Mutating a nanobody against bacterioferritin

The binder covers a mostly helical surface near the C-terminus of bacterioferritin, an iron-storage protein, here from Planctomycetota. The patch mixes acidic and basic side chains with a few hydrophobic ones and includes a short loop. The binder is a nanobody (VHH), and residues are numbered sequentially along each chain, not by an antibody scheme.

Target sequence: MDKEKIIEILNKVRVEELTAIMQYLQHHYRAKGINSPGVSEIFKKISITEMKHAYIVAERITALGGMPTTKIDKINVPEKLEDMIKENYEVEKVAIEDFKKCIKEVSEDITTRRMLEDILADEEEHLDELGKLLED

Starting nanobody: QVQLVESGGGLVQSGDSLRLSCTASGRISSFIYVGWYRQAPGKRRELVADINYLGNTGYADSVKGRFTISRDNTKDTVYLQMNSLKPEDTAVYYCNAYSHSEKKFYWGKGTQVTVSS

A model of the two together, with the target as the first chain:
């Protein structure tokens, strides 16, 4: 597989990771209400995990001779804590499907594939954790 | 404690086929990837093939087109079908698995494959 194509795929992943960092942090800062202390800490914890993902992806981009992007997408900051949880749950669902697609596209580069698989496992844990917050 | 047990090694002639099996004492599907490494005398251990929990496979260039990895989750077993064997494939073959939840690699004890010319 062409290194330039792998770099392009990884920079799309990096945009998603940087966007997630900023969104989870903003939700952490804005969280309020009786349930907010625990939920706010979950948002912070997830943002830190996304920071680790972003730098690991950037290290791989650099190793392949590429330039890691600094771009982010628009973030969403709902007013209510429950809506923040729902928003992040949907973002994680989309991210998981995006990672599965990326993993398939880079499968001939075992190093890149394994890196993305480890990150994907974290994203699945995030989805499970957020899902538990939404259960009755 | 998960254990990985390899089987199916042996002595064969160049051009022959062998099928290696790796059976896990726990659920094989709980590992992010499971695969095979090999180590020839005096050589570094090298990745041969792996398969992830999504079913995507990876192969070393030296075995591509000749070896096929597959998984049977109902038997908690991963297989390596080795066709068109060469003397250069002679090595101890090790099963390896990675657990994301434990951040830990598991290794089998290995099975010898010897390919005579």
């Amino acid at each position: 597989m062409d290194k330039e194509k792998i770099i392009e795929i990884l920079n799309k992943v990096r945009v998603e990771e940087l966007t997630a960092i900023m969104q989870y942090l903003q939700h952490h800062y804005r969280a309020k209400g009786i349930n907010s202390p625990g939920v706010s800490e979950i948002f912070k914890k997830i943002s830190i995990t996304e920071m680790k993902h972003a730098y690991i992806v950037a290290e791989r981009i650099t190793a392949l001779g590429g330039m890691p992007t600094t771009k982010i997408d628009k973030i969403n900051v709902p007013e209510k804590l429950e809506d923040m949880i729902k928003e992040n749950y949907e973002v994680e669902k989309v991210a998981i499907e995006d990672f599965k697609k990326c993993i398939k596209e880079v499968s001939e580069d075992i190093t890149t594939r394994r890196m993305l698989e480890d990150i994907l496992a974290d994203e699945e844990e995030h989805l499970d954790e957020l899902g538990k917050l939404l259960e009755d | 404690q998960v254990q990985l047990v390899e089987s199916g090694g042996g002595l064969v002639q160049s051009g022959d086929s062998l099928r290696l099996s790796c059976t896990a004492s726990g659920r094989i599907s709980s590992f992010i990837y499971v695969g095979w490494y090999r180590q020839a005398p005096g050589k570094r251990r090298e990745l041969v093939a792996d398969i992830n929990y999504l079913g995507n496979t990876g192969y070393a260039d030296s075995v591509k087109g000749r070896f096929t990895i597959s998984r049977d989750n109902t038997k908690d077993t991963v297989y390596l079908q080795m066709n068109s064997l060469k003397p250069e494939d002679t090595a101890v073959y090790y099963c390896n698995a990675y657990s994301h939840s434990e951040k830990k690699f598991y290794w089998g004890k290995g099975t010898q494959v010897t390919v005579s010319s």

All structures here are computer models, and every effect on binding is predicted from them rather than measured.

At the outset, the nanobody's CDR2 runs across the target's Lys100, Arg113, Arg114, Glu117 and Glu124. CDR1 lies against Arg114 and Glu117, while CDR3 reaches Asp118, Ala121, Asp122 and Glu125. From the framework, Tyr37 hydrogen-bonds to the target's Arg114 and Leu47 rests on its Ile110. Each mutant is built on the baseline, meaning the best design so far, and compared with it.

1. Once N56V is introduced in CDR2, the predicted interaction with the target strengthens. The binder's Asn56 only grazes the target's Ile103 and Lys104, and Val56 makes similarly faint contact with Ser107 and Arg113. In CDR3, His100 even loses its hydrogen bond to the target's Glu125. These contacts do not explain the gain, although a small nonpolar side chain may be easier to shield from water than an amide with no partner. N56V joins the baseline.

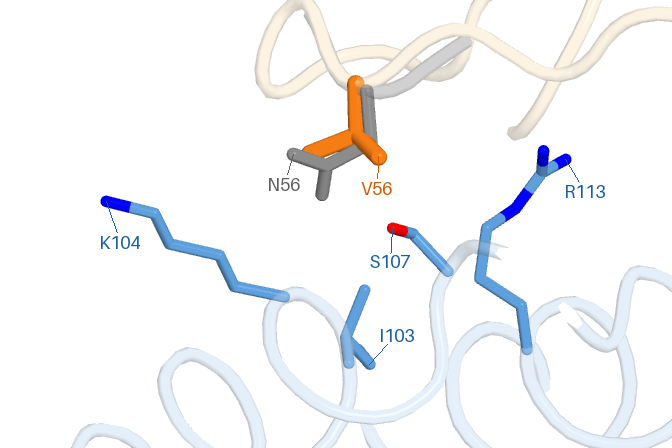
N56V, with the old side chain in gray, the new one in orange, and target residues Ile103, Lys104, Ser107 and Arg113 in blue. In every panel, a dashed line is a polar contact in that particular model; a bond that most other predictions lack is treated as absent in the text.

2. This mutant combines L54W and G58N in CDR2, and it appears in the model to impair binding severely. Leu54 rests on the target's Lys100, whereas Trp54 also spreads over Glu117, Leu120, Ala121 and Glu124. It hydrogen-bonds to Glu124, and the binder's Tyr53 loses its own bond to that residue. Asn58, like the glycine it replaces, only skims the target. The bulky indole may disturb its neighbors, but the two mutations cannot be judged separately. Neither is kept.

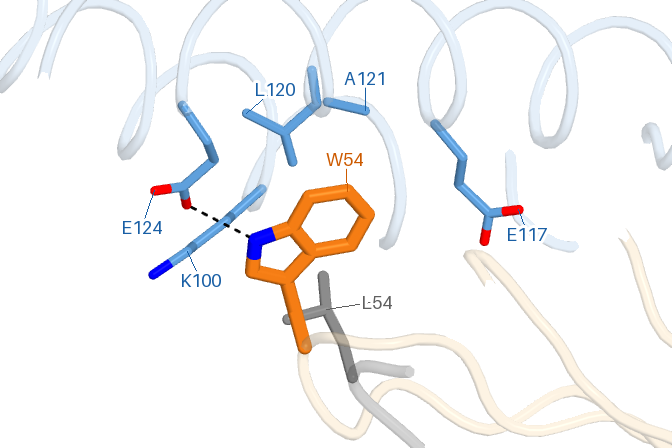
L54W with target residues Lys100, Glu117, Leu120, Ala121 and Glu124.

3. The G58W variant is predicted to bind more tightly than the baseline. Gly58 has no side chain and scarcely reaches the target's Ile110 and Arg113. Trp58 lies against Glu108 and Ile110 and hydrogen-bonds to the Glu108 backbone. A broad ring with a hydrogen-bond donor plausibly suits this spot, where a loop backbone runs beside a hydrophobic side chain. Elsewhere, the binder's Ile32 and His100 gain contacts with the target's Asp118, and its Asp50 with Ile110. G58W is carried forward.

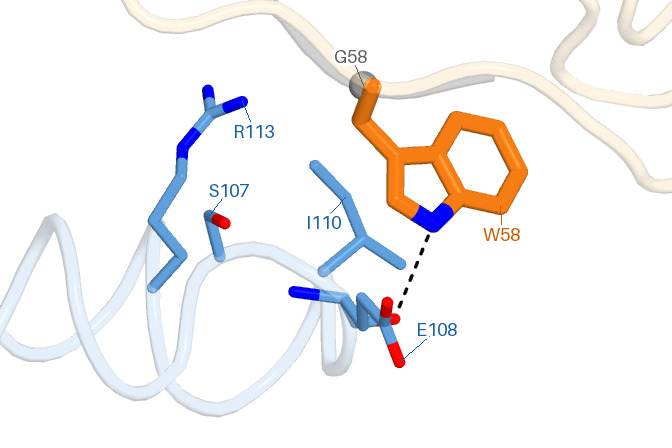
G58W with target residues Ser107, Glu108, Ile110 and Arg113.

4. With Y53L and V56F in place in CDR2, the binder underperforms the baseline in the prediction. Tyr53 lies against the target's Leu120 and Glu124 and hydrogen-bonds to the latter, but the shorter Leu53 keeps no stable contact. Phe56 settles onto the target's Ile103 and Lys104, making firmer contact than valine does. Losing the ring at 53 could be the cost, though the ring added at 56 could also be responsible. Both mutations are dropped.

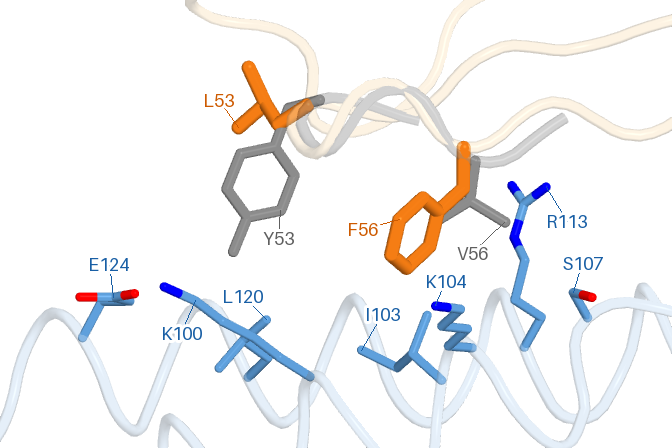
Y53L and V56F with target residues including Ile103, Lys104, Leu120 and Glu124.

5. Swapped into the baseline together, Y53F in CDR2 and Y98W in CDR3 leave computed binding about the same. Phe53 still rests on the target's Leu120 but, lacking a hydroxyl, gives up Glu124. Trp98 sits against the target's Asp118 and hydrogen-bonds to it, just as Tyr98 does, so either ring can supply a donor here. The secondary contacts that Ile32, Asp50 and His100 gained in mutant 3 disappear. The baseline stands.

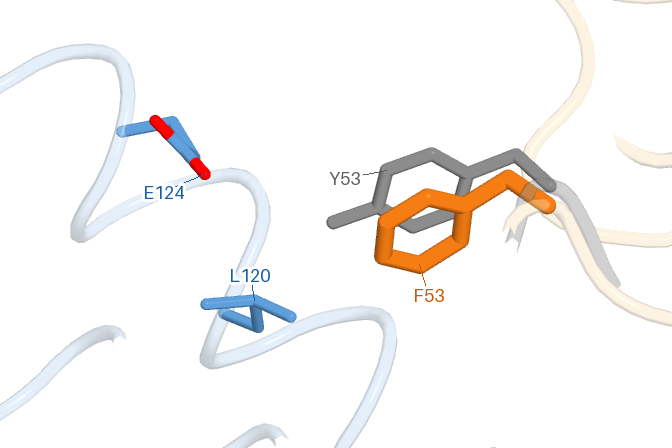
Y53F with target residues Leu120 and Glu124.

6. Once D50L is introduced in CDR2, the predicted interaction weakens sharply. The binder's Asp50 forms salt bridges with the target's Arg113 and Arg114 and touches Ile110. With leucine there, the model finds no reliable placement for the nanobody, so no new contacts can be described. Leucine is close to aspartate in size but uncharged, which suggests that the arginines need a negative partner. Asp50 stays.

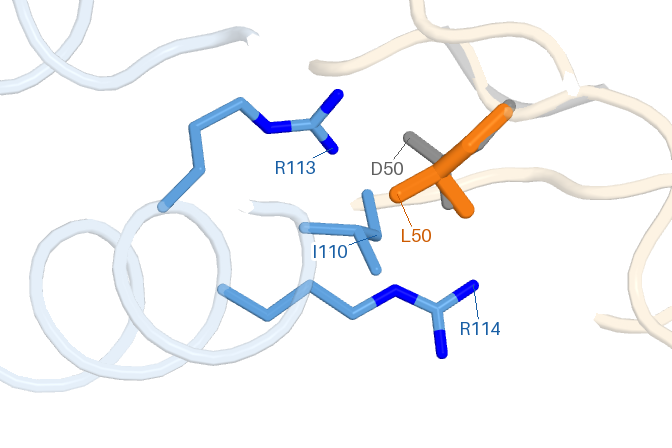
D50L overlaid on the baseline pose, with target residues Ile110, Arg113 and Arg114.

7. Modeled next is N52D in CDR2, which appears to leave binding essentially unaffected. Asn52 lies against the target's Glu117 and hydrogen-bonds to it. Asp52 stays against Glu117 but trades the bond for a close approach of like charges, which is normally unfavorable. The target's nearby Arg113 may offset the repulsion. Meanwhile, the binder's Leu54 picks up the target's Ile103, and its Ile32 loses Asp118. The mutation is not adopted.

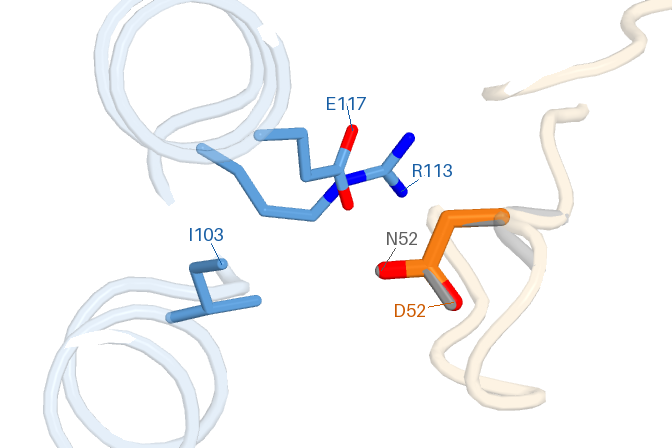
N52D with target residues Ile103, Arg113 and Glu117.

8. The L54V variant is expected to bind less tightly than the baseline. Leu54 reaches the target's Lys100, whose long aliphatic stem offers a nonpolar surface. Valine is a carbon shorter and makes no lasting contact with the target. The binder's His100 regains its hydrogen bond to Glu125, apparently without making up the loss. Position 54 seems to need the reach of leucine, which is retained.

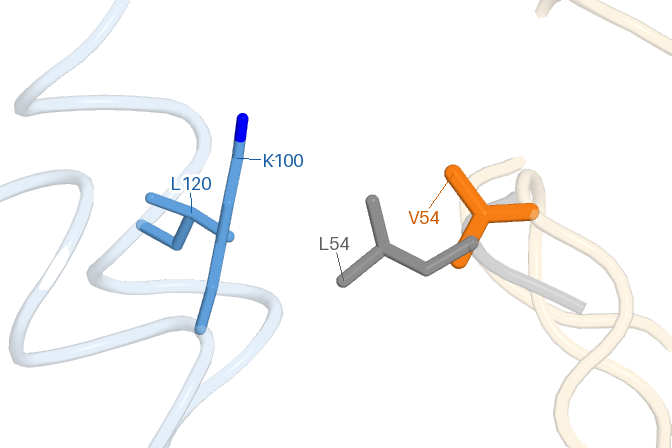
L54V with target residues Lys100 and Leu120.

9. With D50Y in place, the modeled binder falls far short of the baseline and has no dependable pose on the target. Tyrosine can form hydrogen bonds, and its ring can stack against arginine, but it cannot reproduce the salt bridges from Asp50 to the target's Arg113 and Arg114. As with leucine, the missing charge is a likely cause, perhaps compounded by bulk. The baseline is unchanged.

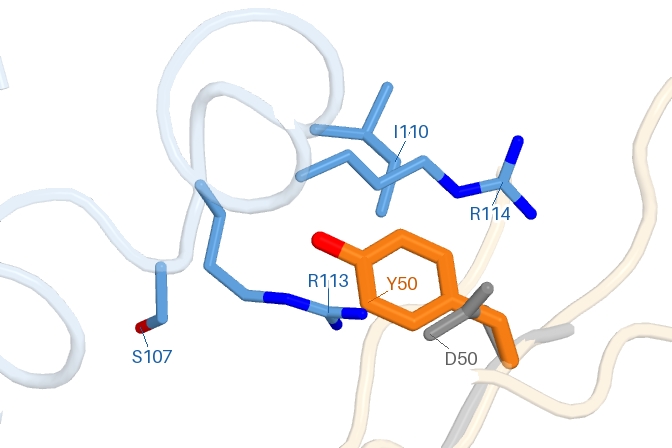
D50Y overlaid on the baseline pose, with target residues Ser107, Ile110, Arg113 and Arg114.

10. Swapped into the baseline alone, Y53F does not appreciably alter predicted binding. The ring again stays on the target's Leu120 and loses Glu124, and the same secondary contacts vanish as in mutant 5. The tyrosine's hydrogen bond therefore seems dispensable, perhaps because water can satisfy the glutamate equally well. Comparing the two mutants also suggests that Y98W has little effect. Tyr53 remains.

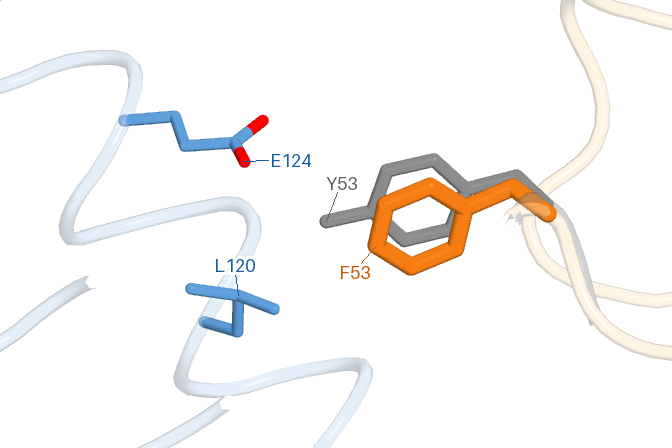
Y53F with target residues Leu120 and Glu124.

11. Once D50W is introduced, the computed interaction becomes much weaker, and the nanobody cannot be positioned with confidence. The indole that suits position 58 here replaces a small carboxylate paired with the target's Arg113 and Arg114. Its extra surface apparently cannot substitute for those salt bridges, and it may also crowd the site. The mutant is set aside.

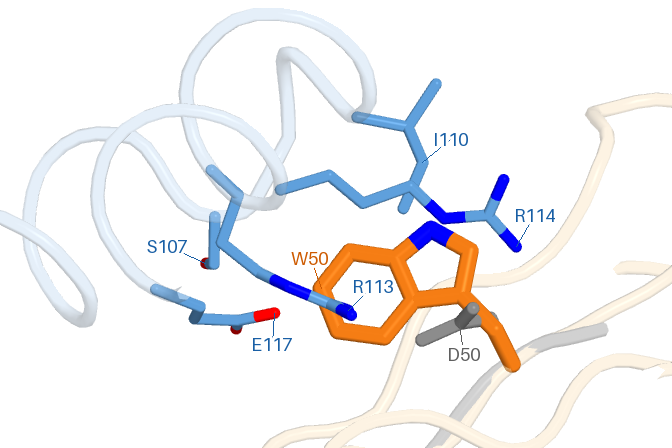
D50W overlaid on the baseline pose, with target residues including Ile110, Arg113 and Arg114.

12. This mutant pairs I32L in CDR1 with T57S in CDR2, and it appears in the model to enhance binding. Ile32 lies against the target's Glu117 and Asp118, while Leu32 shifts along the helix to Asp118 and Ala121. Ser57, like Thr57, only brushes the target's Arg113. The binder's Leu54 gains the target's Ile103, while Asp50, Tyr98 and His100 give up some secondary contacts. Leucine may fit better over the small, nonpolar alanine, but neither mutation is tested alone, so the credit belongs to the pair. Both enter the baseline.

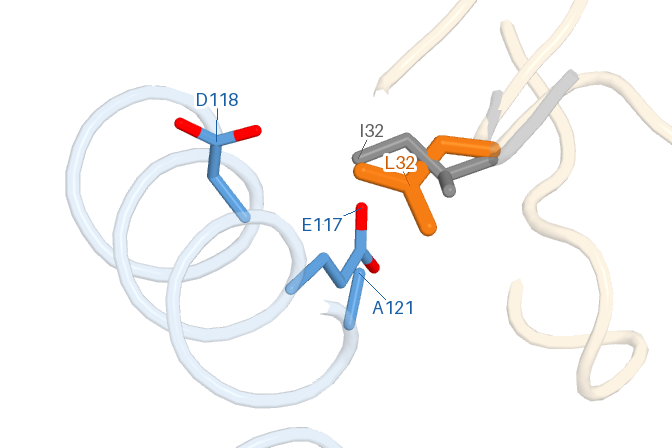
I32L with target residues Glu117, Asp118 and Ala121.

13. The N52K variant is predicted to bind far less tightly than the baseline. Replacing the asparagine that hydrogen-bonds to the target's Glu117 with a positive residue might be expected to create a salt bridge, yet no credible pose emerges. Since aspartate is tolerated here, the lost hydrogen bond is an unlikely cause. Lysine may be too long for the space, or be repelled by the target's Arg113. Asn52 is kept.

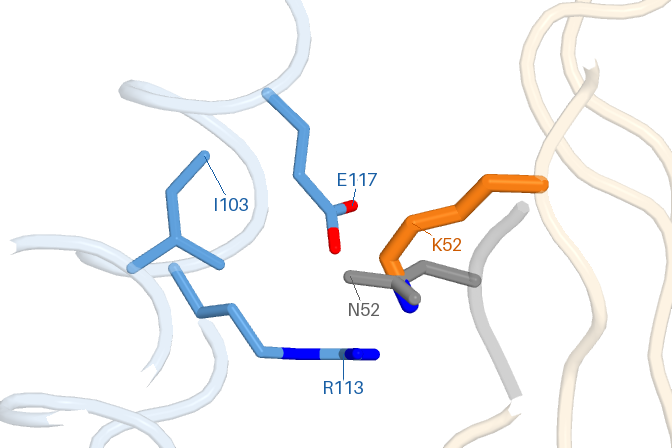
N52K with target residues Ile103, Arg113 and Glu117.

14. With D50S in place, the binder greatly underperforms the baseline in the prediction, and its placement is uncertain. Serine is small and polar, so crowding cannot readily account for this result. What it shares with leucine, tyrosine and tryptophan is the lack of a negative charge to pair with the target's Arg113 and Arg114, making that the simplest explanation for all four. Asp50 is retained.

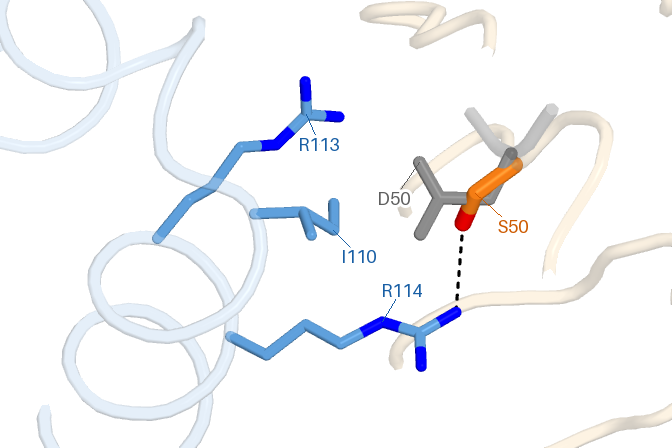
D50S with target residues Ile110, Arg113 and Arg114.

15. Swapped into the baseline, N52G makes little difference to modeled binding. Gly52 loses the hydrogen bond to the target's Glu117 and only grazes that residue and Arg113. The interface readjusts: the binder's Asp50, Tyr53 and Val56 gain contact with Ile110, Glu117 and Ser107, respectively, while the framework's Tyr37 and Leu47 let go of Arg114 and Ile110. Position 52 seems to need a compact residue more than a particular bond. The baseline stays as it is.

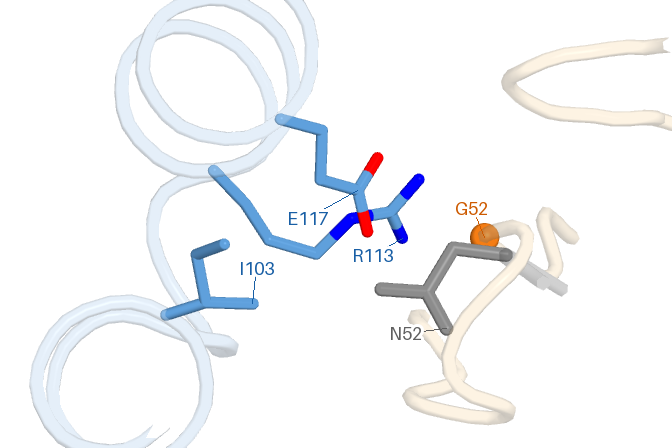
N52G with target residues Ile103, Arg113 and Glu117.

16. Once L32W and D50L are introduced together, the predicted interaction weakens greatly, leaving no trustworthy pose. The mutations replace a leucine resting on the target's Asp118 and Ala121 and remove the salt bridges to Arg113 and Arg114. D50L alone has a similar effect in mutant 6, so this result says little about tryptophan at 32. Neither is carried forward.

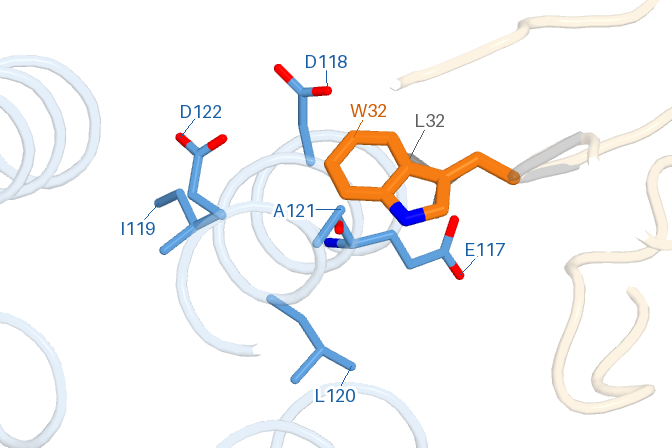
L32W overlaid on the baseline pose, with target residues including Glu117, Asp118 and Ala121.

The best design overall is mutant 12, which carries I32L, N56V, T57S and G58W. It is predicted to bind far better than the starting nanobody, and its interface is modeled with confidence.

Final nanobody: QVQLVESGGGLVQSGDSLRLSCTASGRISSFLYVGWYRQAPGKRRELVADINYLGVSWYADSVKGRFTISRDNTKDTVYLQMNSLKPEDTAVYYCNAYSHSEKKFYWGKGTQVTVSS

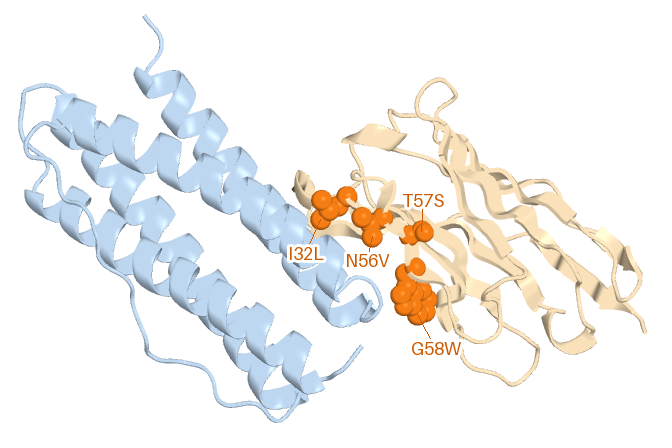
The whole final complex, with the target in pale blue, the binder in pale orange and the side chains that differ from the start as orange spheres.

Above all, the predictions favor a binder with aspartate at 50, facing the target's Arg113 and Arg114. Around it, they favor tryptophan at 58 against Glu108 and Ile110, leucine at 54 to reach Lys100 and Ile103, and valine over asparagine at 56. Leucine at 32, over Asp118 and Ala121, is favored in combination with serine at 57. Position 53 accepts tyrosine or phenylalanine near Leu120, and position 52 accepts asparagine, aspartate or glycine near Glu117. In CDR3, an aromatic hydrogen-bond donor at 98 and histidine at 100 meet the acidic stretch around Asp118. His100 is never varied, nor are Tyr33, Tyr37 and Leu47 on the target's Arg114 and Ile110, so their importance is untested.

The predictions argue against removing the charge at 50, placing lysine at 52 or shortening 54 to valine. They also disfavor the pairs L54W with G58N and Y53L with V56F, both of which add contacts in one place while losing them in another.